# Mutating a minibinder against bacterial thioredoxin

The target is bacterial thioredoxin: MGAVAELTGASFEQDVLKSEVPVLVDFWAPWCGPCRHIAPVVEELALENGESVKVAKVNIDDHPGIAESYGISSIPTLMVFKAGDVVERLVGVQPKQRMQEVLDAAKG

The starting binder is: RRRRRYFRVRLRGYRLIYDDDEIYVEFEFEYGRPGGRRRRFIVFEFLDPDEVDDDEIRRAARRIRRQARRYVRRILRQRRRRRRRRR

Folding the sequences together gives this model.
Amino acid sequence: MGAVAELTGASFEQDVLKSEVPVLVDFWAPWCGPCRHIAPVVEELALENGESVKVAKVNIDDHPGIAESYGISSIPTLMVFKAGDVVERLVGVQPKQRMQEVLDAAKG
Amino acid sequence: RRRRRYFRVRLRGYRLIYDDDEIYVEFEFEYGRPGGRRRRFIVFEFLDPDEVDDDEIRRAARRIRRQARRYVRRILRQRRRRRRRRR
């Protein structure tokens, strides 16, 4: 499903940095099994939170520049952006409840 | 010139993570050019819980290292292009 936006260099500033709601960004690669394992969970979060957050993903193979700019040194990594700043970073496989907790905190 | 082309990706270590019936491995790689800055890159991967031993871990590490090397090459190429496009 298309609830999770695929980011490019062109769209990252507008869709993440200039977003008026928190943005969860999933940094992943197709050769990373756990990255693929959490993808449906991230999709569920996007659907369940509606317009109160944005959810997006960055394929680091296709966009190494974005990954480097944000110091991505592990995959999977989830980052939560609020008002253009990184307010949370989750490394590795995390439970859905933990992902929701950091999103709830960013909404505040 | 030769230094600009060579880089190494080396497994520094790994850590097993047990979660119910699943086992993940956290592979920590080190990469960089000789004489250059050393950087870390961590990749999580699944292991078969019925066959977790040194051989399975080494096979997974080699498989993941090959992919991480492809990615690291892109990172290092990207960094070189940024330096050349200064203004």

All structures and outcomes here are computed predictions, untested by experiment.

## Round 1: Tyr24Ile+Phe41Trp+Phe46Val

Upon Tyr24Ile+Phe41Trp+Phe46Val in the binder, the complex is predicted to form far less readily. Originally, binder Tyr24 rests on target Pro34 and Val93, binder Phe41 on target Ile60, Ser73 and Ile75, and binder Phe46 on target Gly33, Pro34 and His37. Shrinking two aromatic side chains while enlarging a third may spoil the fit, but the mutant cannot be placed reliably enough to tell. The starting design remains the baseline.

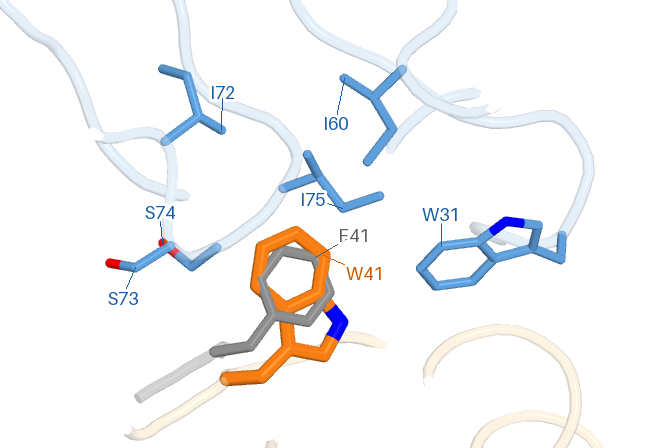
Binder Phe41Trp is shown near target Ile60, Ser73 and Ile75, with the old side chain gray, the new one orange and target residues blue. Each close-up shows one of several predicted models, with close polar atoms joined by dashes; the discussion ignores those that don't recur across predictions.

## Round 2: Gln67Asn+Tyr71Phe+Gln78Val

Once Gln67Asn+Tyr71Phe+Gln78Val is made, the predicted interaction is strengthened. Binder Asn67 keeps the contact with target Trp31. Binder Phe71, lacking the hydroxyl, stays on target Ile60 and trades Pro64 for Ala67. Where binder Gln78 only grazed the surface, valine settles against target Pro64, Gly65 and Glu68. Better nonpolar packing plausibly outweighs the loss of binder Arg82's salt bridge to target Glu68. All three mutations enter the baseline.

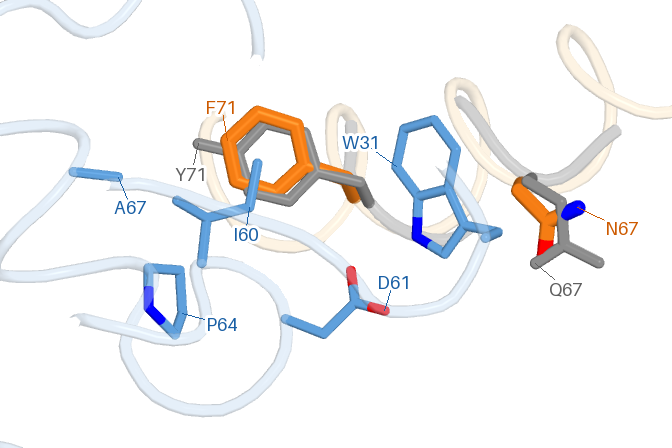
Binder Tyr71Phe and Gln67Asn are shown with target Trp31, Ile60, Pro64 and Ala67.

## Round 3: Phe46Leu+Ile75Val+Arg82Tyr

Phe46Leu+Ile75Val+Arg82Tyr is expected to leave the binder holding the target much less tightly. Binder Leu46 keeps target Pro34 but loses Gly33 and His37. The shorter binder Val75 scarcely reaches target Pro64 and Glu68, and binder Tyr82 gives up arginine's hydrogen bonds to the target's Gly65 backbone and Ser69. New contacts elsewhere, including a hydrogen bond from binder Glu22 to target His37, apparently cannot compensate. The baseline stands.

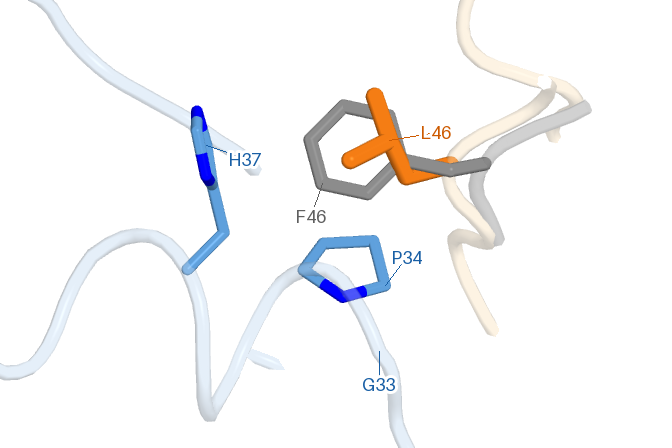
Binder Phe46Leu is shown with target Gly33, Pro34 and His37.

## Round 4: Arg40Gly+Ile42Val+Ile64Leu+Phe71Tyr

Arg40Gly+Ile42Val+Ile64Leu+Phe71Tyr weakens predicted binding. All four positions keep their partners, and binder Phe41 even gains target Trp31, so the contacts do not explain the decline. Glycine may loosen the binder's third strand, or the restored hydroxyl may be costly to bury beside target Ile60. None of these mutations is kept.

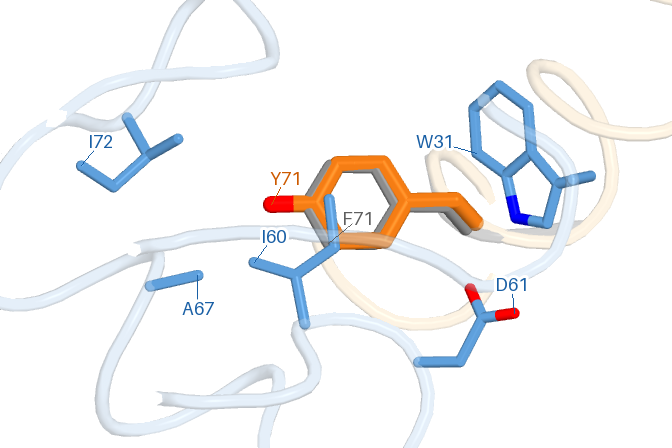
Binder Phe71Tyr is shown with target Ile60, Ala67 and Ile72.

## Round 5: Gly13Ser+Tyr24Ile+Ile42Thr+Ala60Val

Upon Gly13Ser+Tyr24Ile+Ile42Thr+Ala60Val, the modelled complex forms more readily. Binder Ile24 touches target Val93, as tyrosine did. Binder Thr42 still lies against target Ser74 and keeps the backbone hydrogen bonds to target Ser73 and Ile75. Like isoleucine, threonine is branched at its beta carbon, which suits a strand. Binder positions 13 and 60 make no lasting target contact before or after.

The contacts leave the gain unexplained, though Tyr24Ile now looks an unlikely sole cause of the loss in round 1. All four mutations join the baseline.

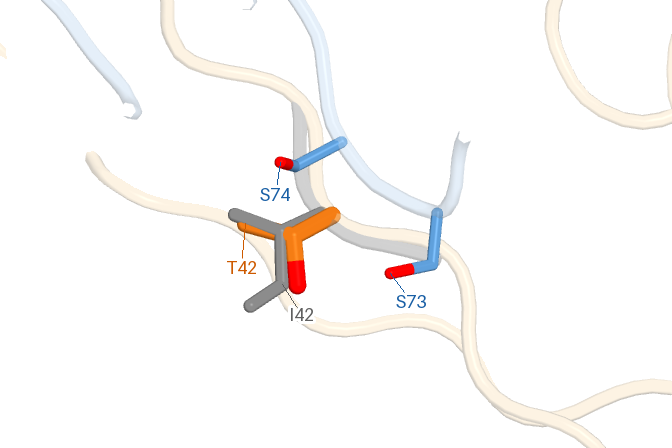
Binder Ile42Thr is shown with target Ser73 and Ser74.

## Round 6: Arg40His+Phe44Tyr+Glu45Lys+Phe71His

Once Arg40His+Phe44Tyr+Glu45Lys+Phe71His is made, the predicted interaction is severely undermined. Binder Phe44 sits among target Pro34, Pro76, Val91 and Gly92, and tyrosine loses the Val91 contact. Binder Lys45 drops glutamate's hydrogen bond to the target's Gly33 backbone. Binder His71 gains a hydrogen bond to the target's Ile60 backbone but leaves Ala67, while binder position 40 stays peripheral. More polar rings may suit these largely nonpolar patches poorly. The baseline is unchanged.

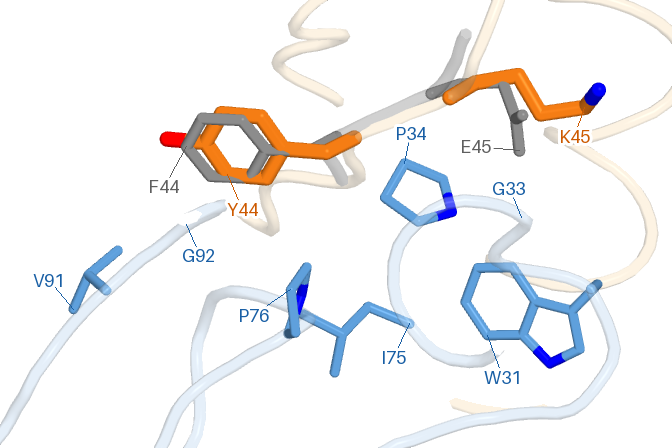
Binder Phe44Tyr and Glu45Lys are shown with target Gly33, Pro34, Pro76 and Val91.

## Round 7: Glu45Lys+Arg74Leu+Ile75Val

Glu45Lys+Arg74Leu+Ile75Val is predicted to leave the binder much more loosely attached. Binder Lys45 again forfeits the hydrogen bond to target Gly33. Binder Leu74 still meets target Pro64, but cannot supply arginine's salt bridge and hydrogen bond to target Asp61. Binder Val75 keeps target Glu68 and loses Pro64. Removing polar links from both strand and helix is a plausible cause, and the mutations are dropped.

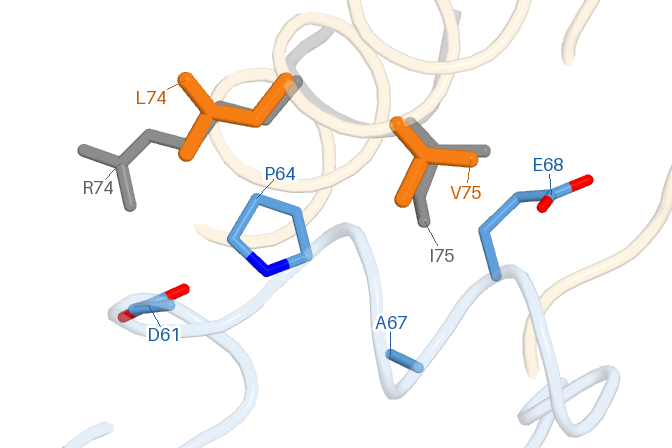
Binder Arg74Leu and Ile75Val are shown with target Asp61, Pro64 and Glu68.

## Round 8: Ile64Val+Asn67His+Arg79Ala+Arg80Tyr

Ile64Val+Asn67His+Arg79Ala+Arg80Tyr has essentially no effect on predicted binding. Binder Val64 largely withdraws from target Trp31, while binder His67 maintains contact with that ring. Binder Ala79 loses the salt bridge to target Glu68, but binder Arg39 forms one instead, perhaps compensating. Binder position 80 stays out of the interface. With no gain, the baseline is retained.

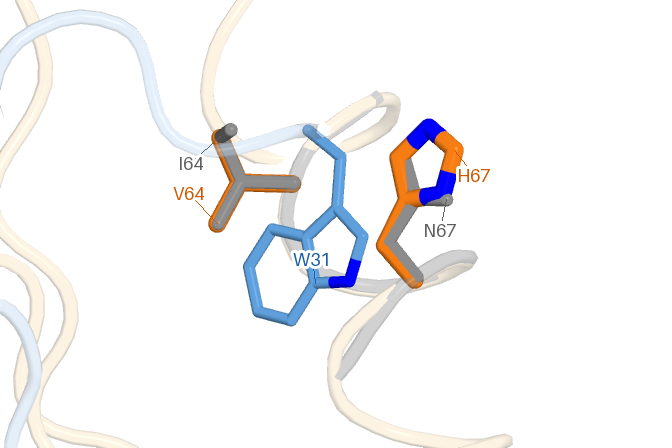
Binder Asn67His and Ile64Val are shown with target Trp31.

## Round 9: Thr42Arg+Phe46Gln+Ala68Met+Val78Glu

Upon Thr42Arg+Phe46Gln+Ala68Met+Val78Glu, the complex is expected to form less readily. Binder Arg42 preserves the backbone pairing, and binder Met68 gains packing against target Trp31. However, binder Gln46 exchanges the ring's broad contact for a hydrogen bond to target His37. Binder Glu78 keeps only target Gly65, possibly because its charge is unwelcome near target Glu68. Binder Arg74 also loses its salt bridge. The baseline stays.

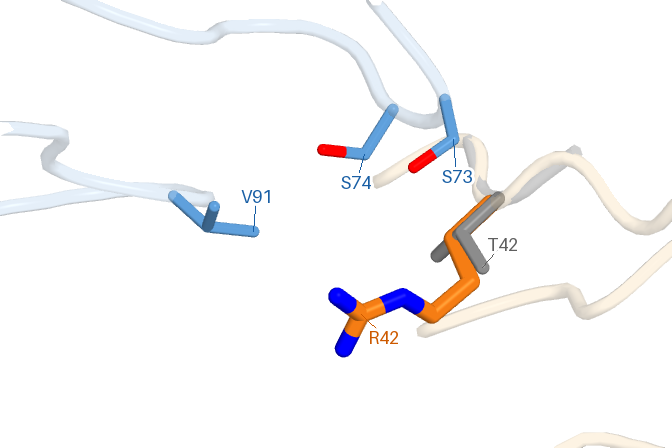
Binder Thr42Arg is shown with target Ser73, Ser74 and Val91.

## Round 10: Thr42Gln+Phe46Leu+Arg74Lys

Once Thr42Gln+Phe46Leu+Arg74Lys is made, the modelled interaction is undermined. Binder Gln42 retains the main-chain hydrogen bonds, which need no particular side-chain group. Binder Leu46 reaches target Pro34 and His37 but misses Gly33, suggesting that a flat ring covers this surface better. Binder Lys74 still hydrogen-bonds to the target's Asp61 backbone, yet loses the salt bridge despite its positive charge. Nothing is carried forward.

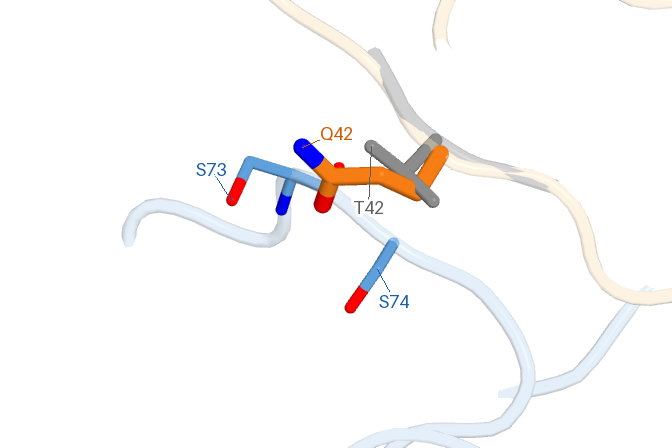
Binder Thr42Gln is shown with target Ser73 and Ser74.

## Round 11: Val43Thr+Phe44Asp+Phe46Tyr+Ala68Arg

Val43Thr+Phe44Asp+Phe46Tyr+Ala68Arg is expected to leave the binder gripping far less tightly. No dependable bound arrangement emerges, so only the old contacts offer clues. Binder Val43 normally meets target Trp31 and Ile75, and the binder's Phe44 and Phe46 both cover target Pro34. Every replacement adds polarity, and burying aspartate's charge at binder position 44 could be especially costly. The baseline holds.

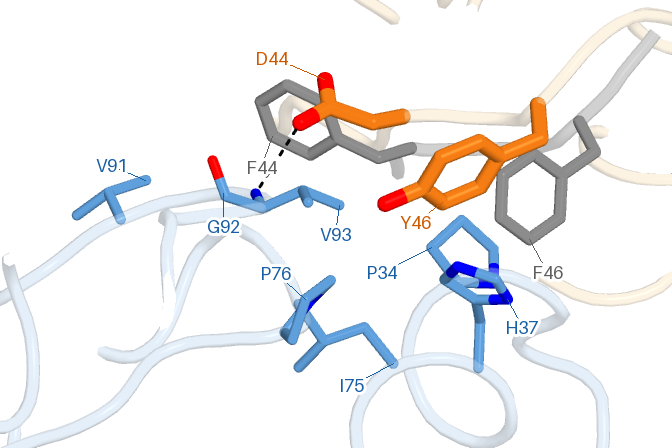
Binder Phe44Asp and Phe46Tyr are shown with target Pro34, His37, Pro76 and Val91.

## Round 12: Phe41Tyr+Phe46Trp+Ala68Ile+Phe71Met

Phe41Tyr+Phe46Trp+Ala68Ile+Phe71Met greatly weakens predicted binding. Binder Tyr41 keeps target Ser73 and Ser74 but loses Ile60 and Ile75, and binder Met71 loses target Ala67. Binder Trp46 retains phenylalanine's partners, while binder Ile68 only skims target Trp31, as alanine did. Poorer packing around target Ile60 may contribute, along with the binder helix's lost links to target Asp61 and Glu68. The mutations are discarded.

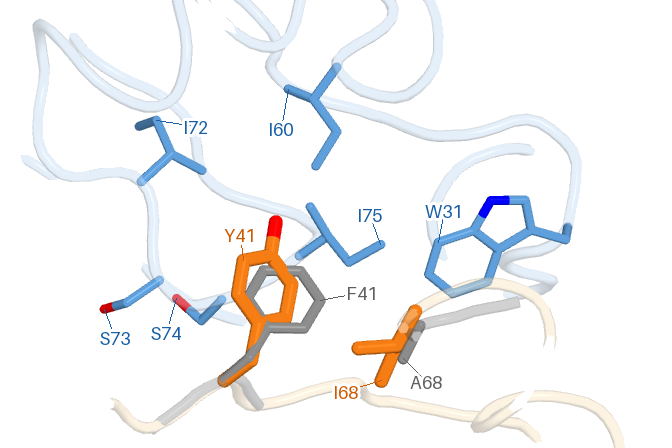
Binder Phe41Tyr and Ala68Ile are shown with target Trp31, Ile60, Ser73 and Ile75.

## Round 13: Val43Ala+Phe71Tyr+Arg74Lys+Arg79Asp

Upon Val43Ala+Phe71Tyr+Arg74Lys+Arg79Asp, the computed complex forms much less readily. Binder Ala43 hardly reaches target Trp31 and Ile75, and binder Lys74 lacks the salt bridge to target Asp61. Binder Asp79 puts a negative charge beside target Glu68, likely turning attraction into repulsion. A new hydrogen bond from binder Tyr71 to the target's Ile72 backbone seems too little to offset this. The baseline remains.

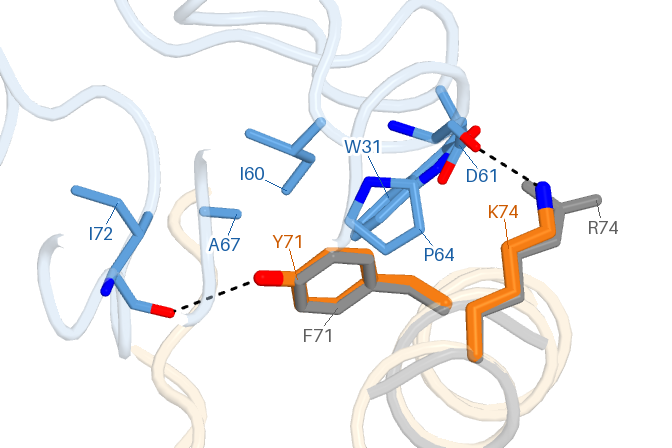
Binder Phe71Tyr and Arg74Lys are shown with target Ile60, Asp61, Pro64 and Ile72.

## Round 14: Phe41Leu+Asp53Ser+Asn67His+Arg79Leu

Once Phe41Leu+Asp53Ser+Asn67His+Arg79Leu is made, the predicted interaction is preserved at about the baseline level. Binder Leu41 keeps only target Ser73, binder His67 stays on target Trp31, and binder loop position 53 remains unengaged. Binder Leu79 touches target Glu68 without a salt bridge, and binder Arg74 loses its bridge to target Asp61. The contacts do not explain why these losses cost so little, but neither bridge appears indispensable. The baseline is kept.

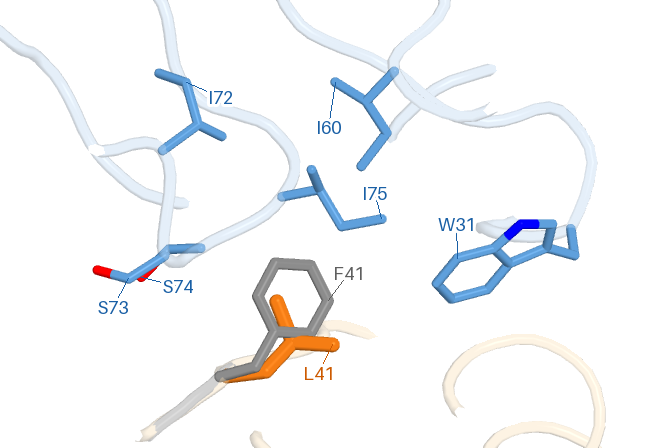
Binder Phe41Leu is shown with target Ile60, Ser73, Ser74 and Ile75.

## Round 15: Glu22Trp+Phe41Pro+Phe71Leu+Arg74Lys

Glu22Trp+Phe41Pro+Phe71Leu+Arg74Lys is predicted to leave the binder far less tightly bound. Its position on the target becomes uncertain. In the baseline, the binder's Phe41 and Phe71 share target Ile60, while binder Glu22 merely brushes target His37. Proline lacks an amide hydrogen and restricts the backbone, so it may distort the strand right beside binder Thr42's pairing with the target, though its effect is not isolated. The set is not adopted.

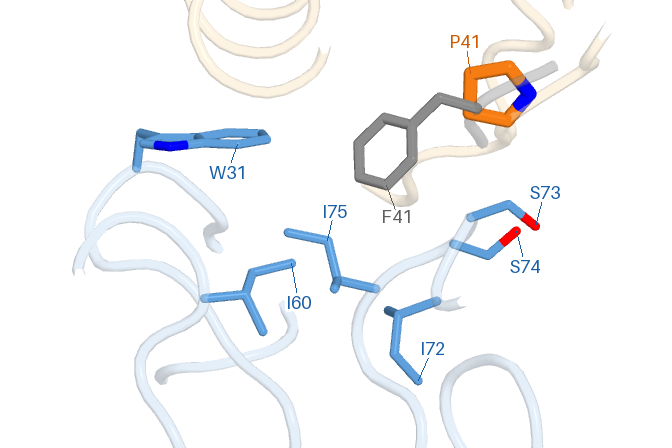
Binder Phe41Pro is shown with target Ile60, Ser73, Ser74 and Ile75.

## Round 16: Arg40Ser+Phe44Lys+Arg74Leu

Arg40Ser+Phe44Lys+Arg74Leu sharply weakens modelled binding, and no trustworthy placement results. Binder Arg40 had little contact to lose, whereas leucine cannot reproduce binder Arg74's polar links to target Asp61. Lysine at binder position 44 brings a charge to the ring's seat by target Pro76 and Val91. Together with round 11, this suggests that the patch disfavors either charge. The baseline stands.

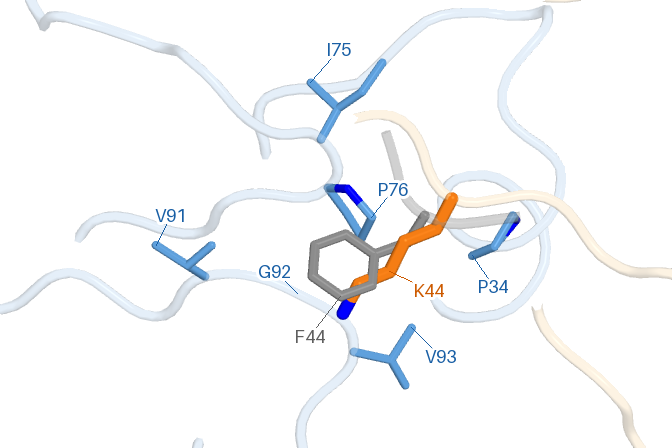
Binder Phe44Lys is shown with target Pro34, Pro76, Val91 and Gly92.

## Round 17: Thr42Leu+Phe46Asp+Asn67Val

Upon Thr42Leu+Phe46Asp+Asn67Val, the complex is predicted to form far less readily. The binder's Leu42 and Val67 preserve their predecessors' contacts. Binder Asp46 touches target Pro34 and hydrogen-bonds to His37, but covers less than the ring did. Binder Val43 also loses target Ile75, and binder Ile64 loses target Trp31, hinting at wider loosening. The baseline is unchanged.

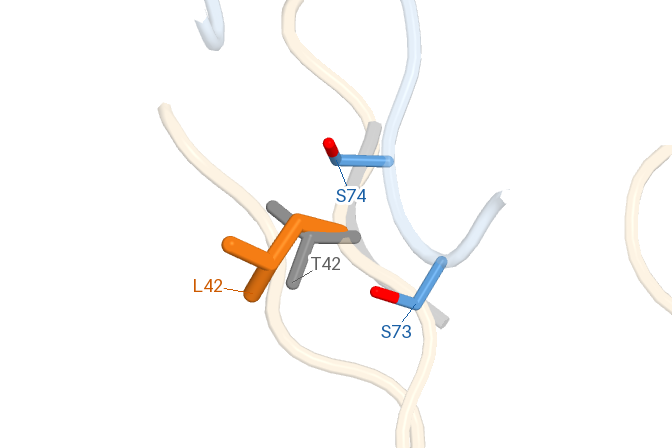
Binder Thr42Leu is shown with target Ser73 and Ser74.

## Round 18: Phe41Met+Phe71Gln+Arg74Lys

Once Phe41Met+Phe71Gln+Arg74Lys is made, the computed interaction is undermined. Binder Met41 retains just a glancing contact with target Ser73. Binder Gln71 hydrogen-bonds to the target's Ile60 backbone but loses Ala67, and binder Lys74 again lacks the salt bridge. The binder's Ile64 and Ile75 lose their packing too, so the helix may sit less snugly without the two rings. These mutations are also dropped.

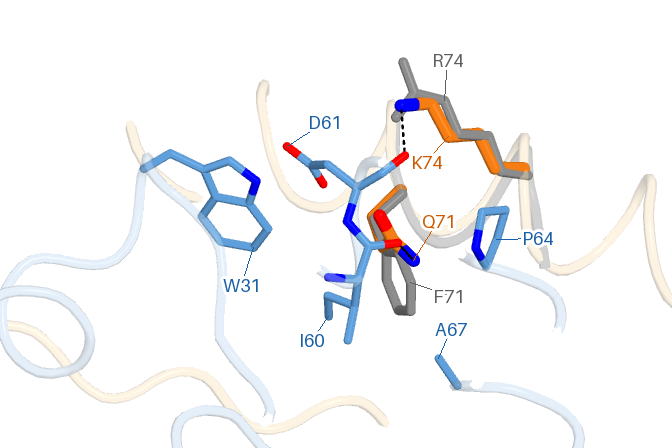
Binder Phe71Gln and Arg74Lys are shown with target Ile60, Asp61, Pro64 and Ala67.

## The resulting design and what thioredoxin favors

The best design is the baseline from round 5, combining Gln67Asn+Tyr71Phe+Gln78Val with Gly13Ser+Tyr24Ile+Ile42Thr+Ala60Val. It is predicted to bind better than the starting design, with a confidently modelled interface.

Its sequence is: RRRRRYFRVRLRSYRLIYDDDEIIVEFEFEYGRPGGRRRRFTVFEFLDPDEVDDDEIRRVARRIRRNARRFVRRILRVRRRRRRRRR

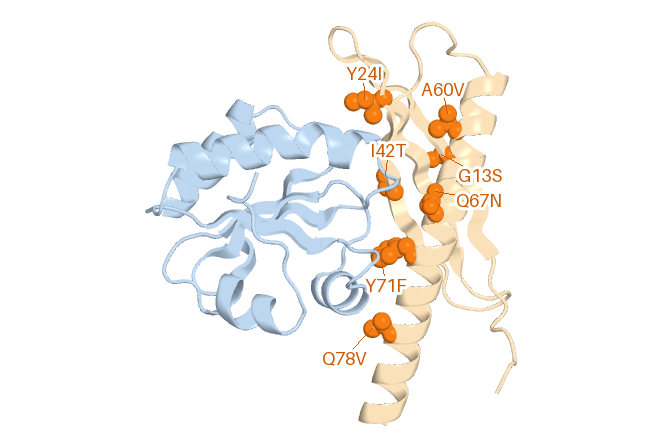
The whole final complex shows the target in pale blue and the binder in pale orange, with side chains that differ from the start as orange spheres.

Because mutations always come in groups, preferences at single positions are inferences. The predictions favor a binder strand whose backbone, at positions 42 and 44, pairs with target Ser73 and Ile75. Many side chains at binder position 42 preserve that pairing, with threonine in the best design. Its neighbours look more selective: binder Val43 on target Trp31 and Ile75, binder Phe44 among target Pro34, Pro76 and Val91, binder Glu45 bonding to target Gly33, and binder Phe46 across target Gly33, Pro34 and His37. Binder position 41 suits phenylalanine and can tolerate leucine.

Along the binder's helix, the predictions favor nonpolar Phe71, Ile75 and Val78, covering the target from Ile60 to Glu68. They also favor the binder's Arg74 beside target Asp61, even though that salt bridge can lapse, and its Arg82 beside target Gly65 and Ser69. Binder positions 67, 79 and 80 appear more forgiving.

The binder changes to avoid, on these predictions, are charge at 44, replacement of phenylalanine at 44, 46 or 71, proline in the pairing strand, smaller side chains at 43 or 75, lysine at 45, and acidic residues facing target Glu68. Designs that gain a hydrogen bond while giving up nonpolar packing are repeatedly predicted to bind less well.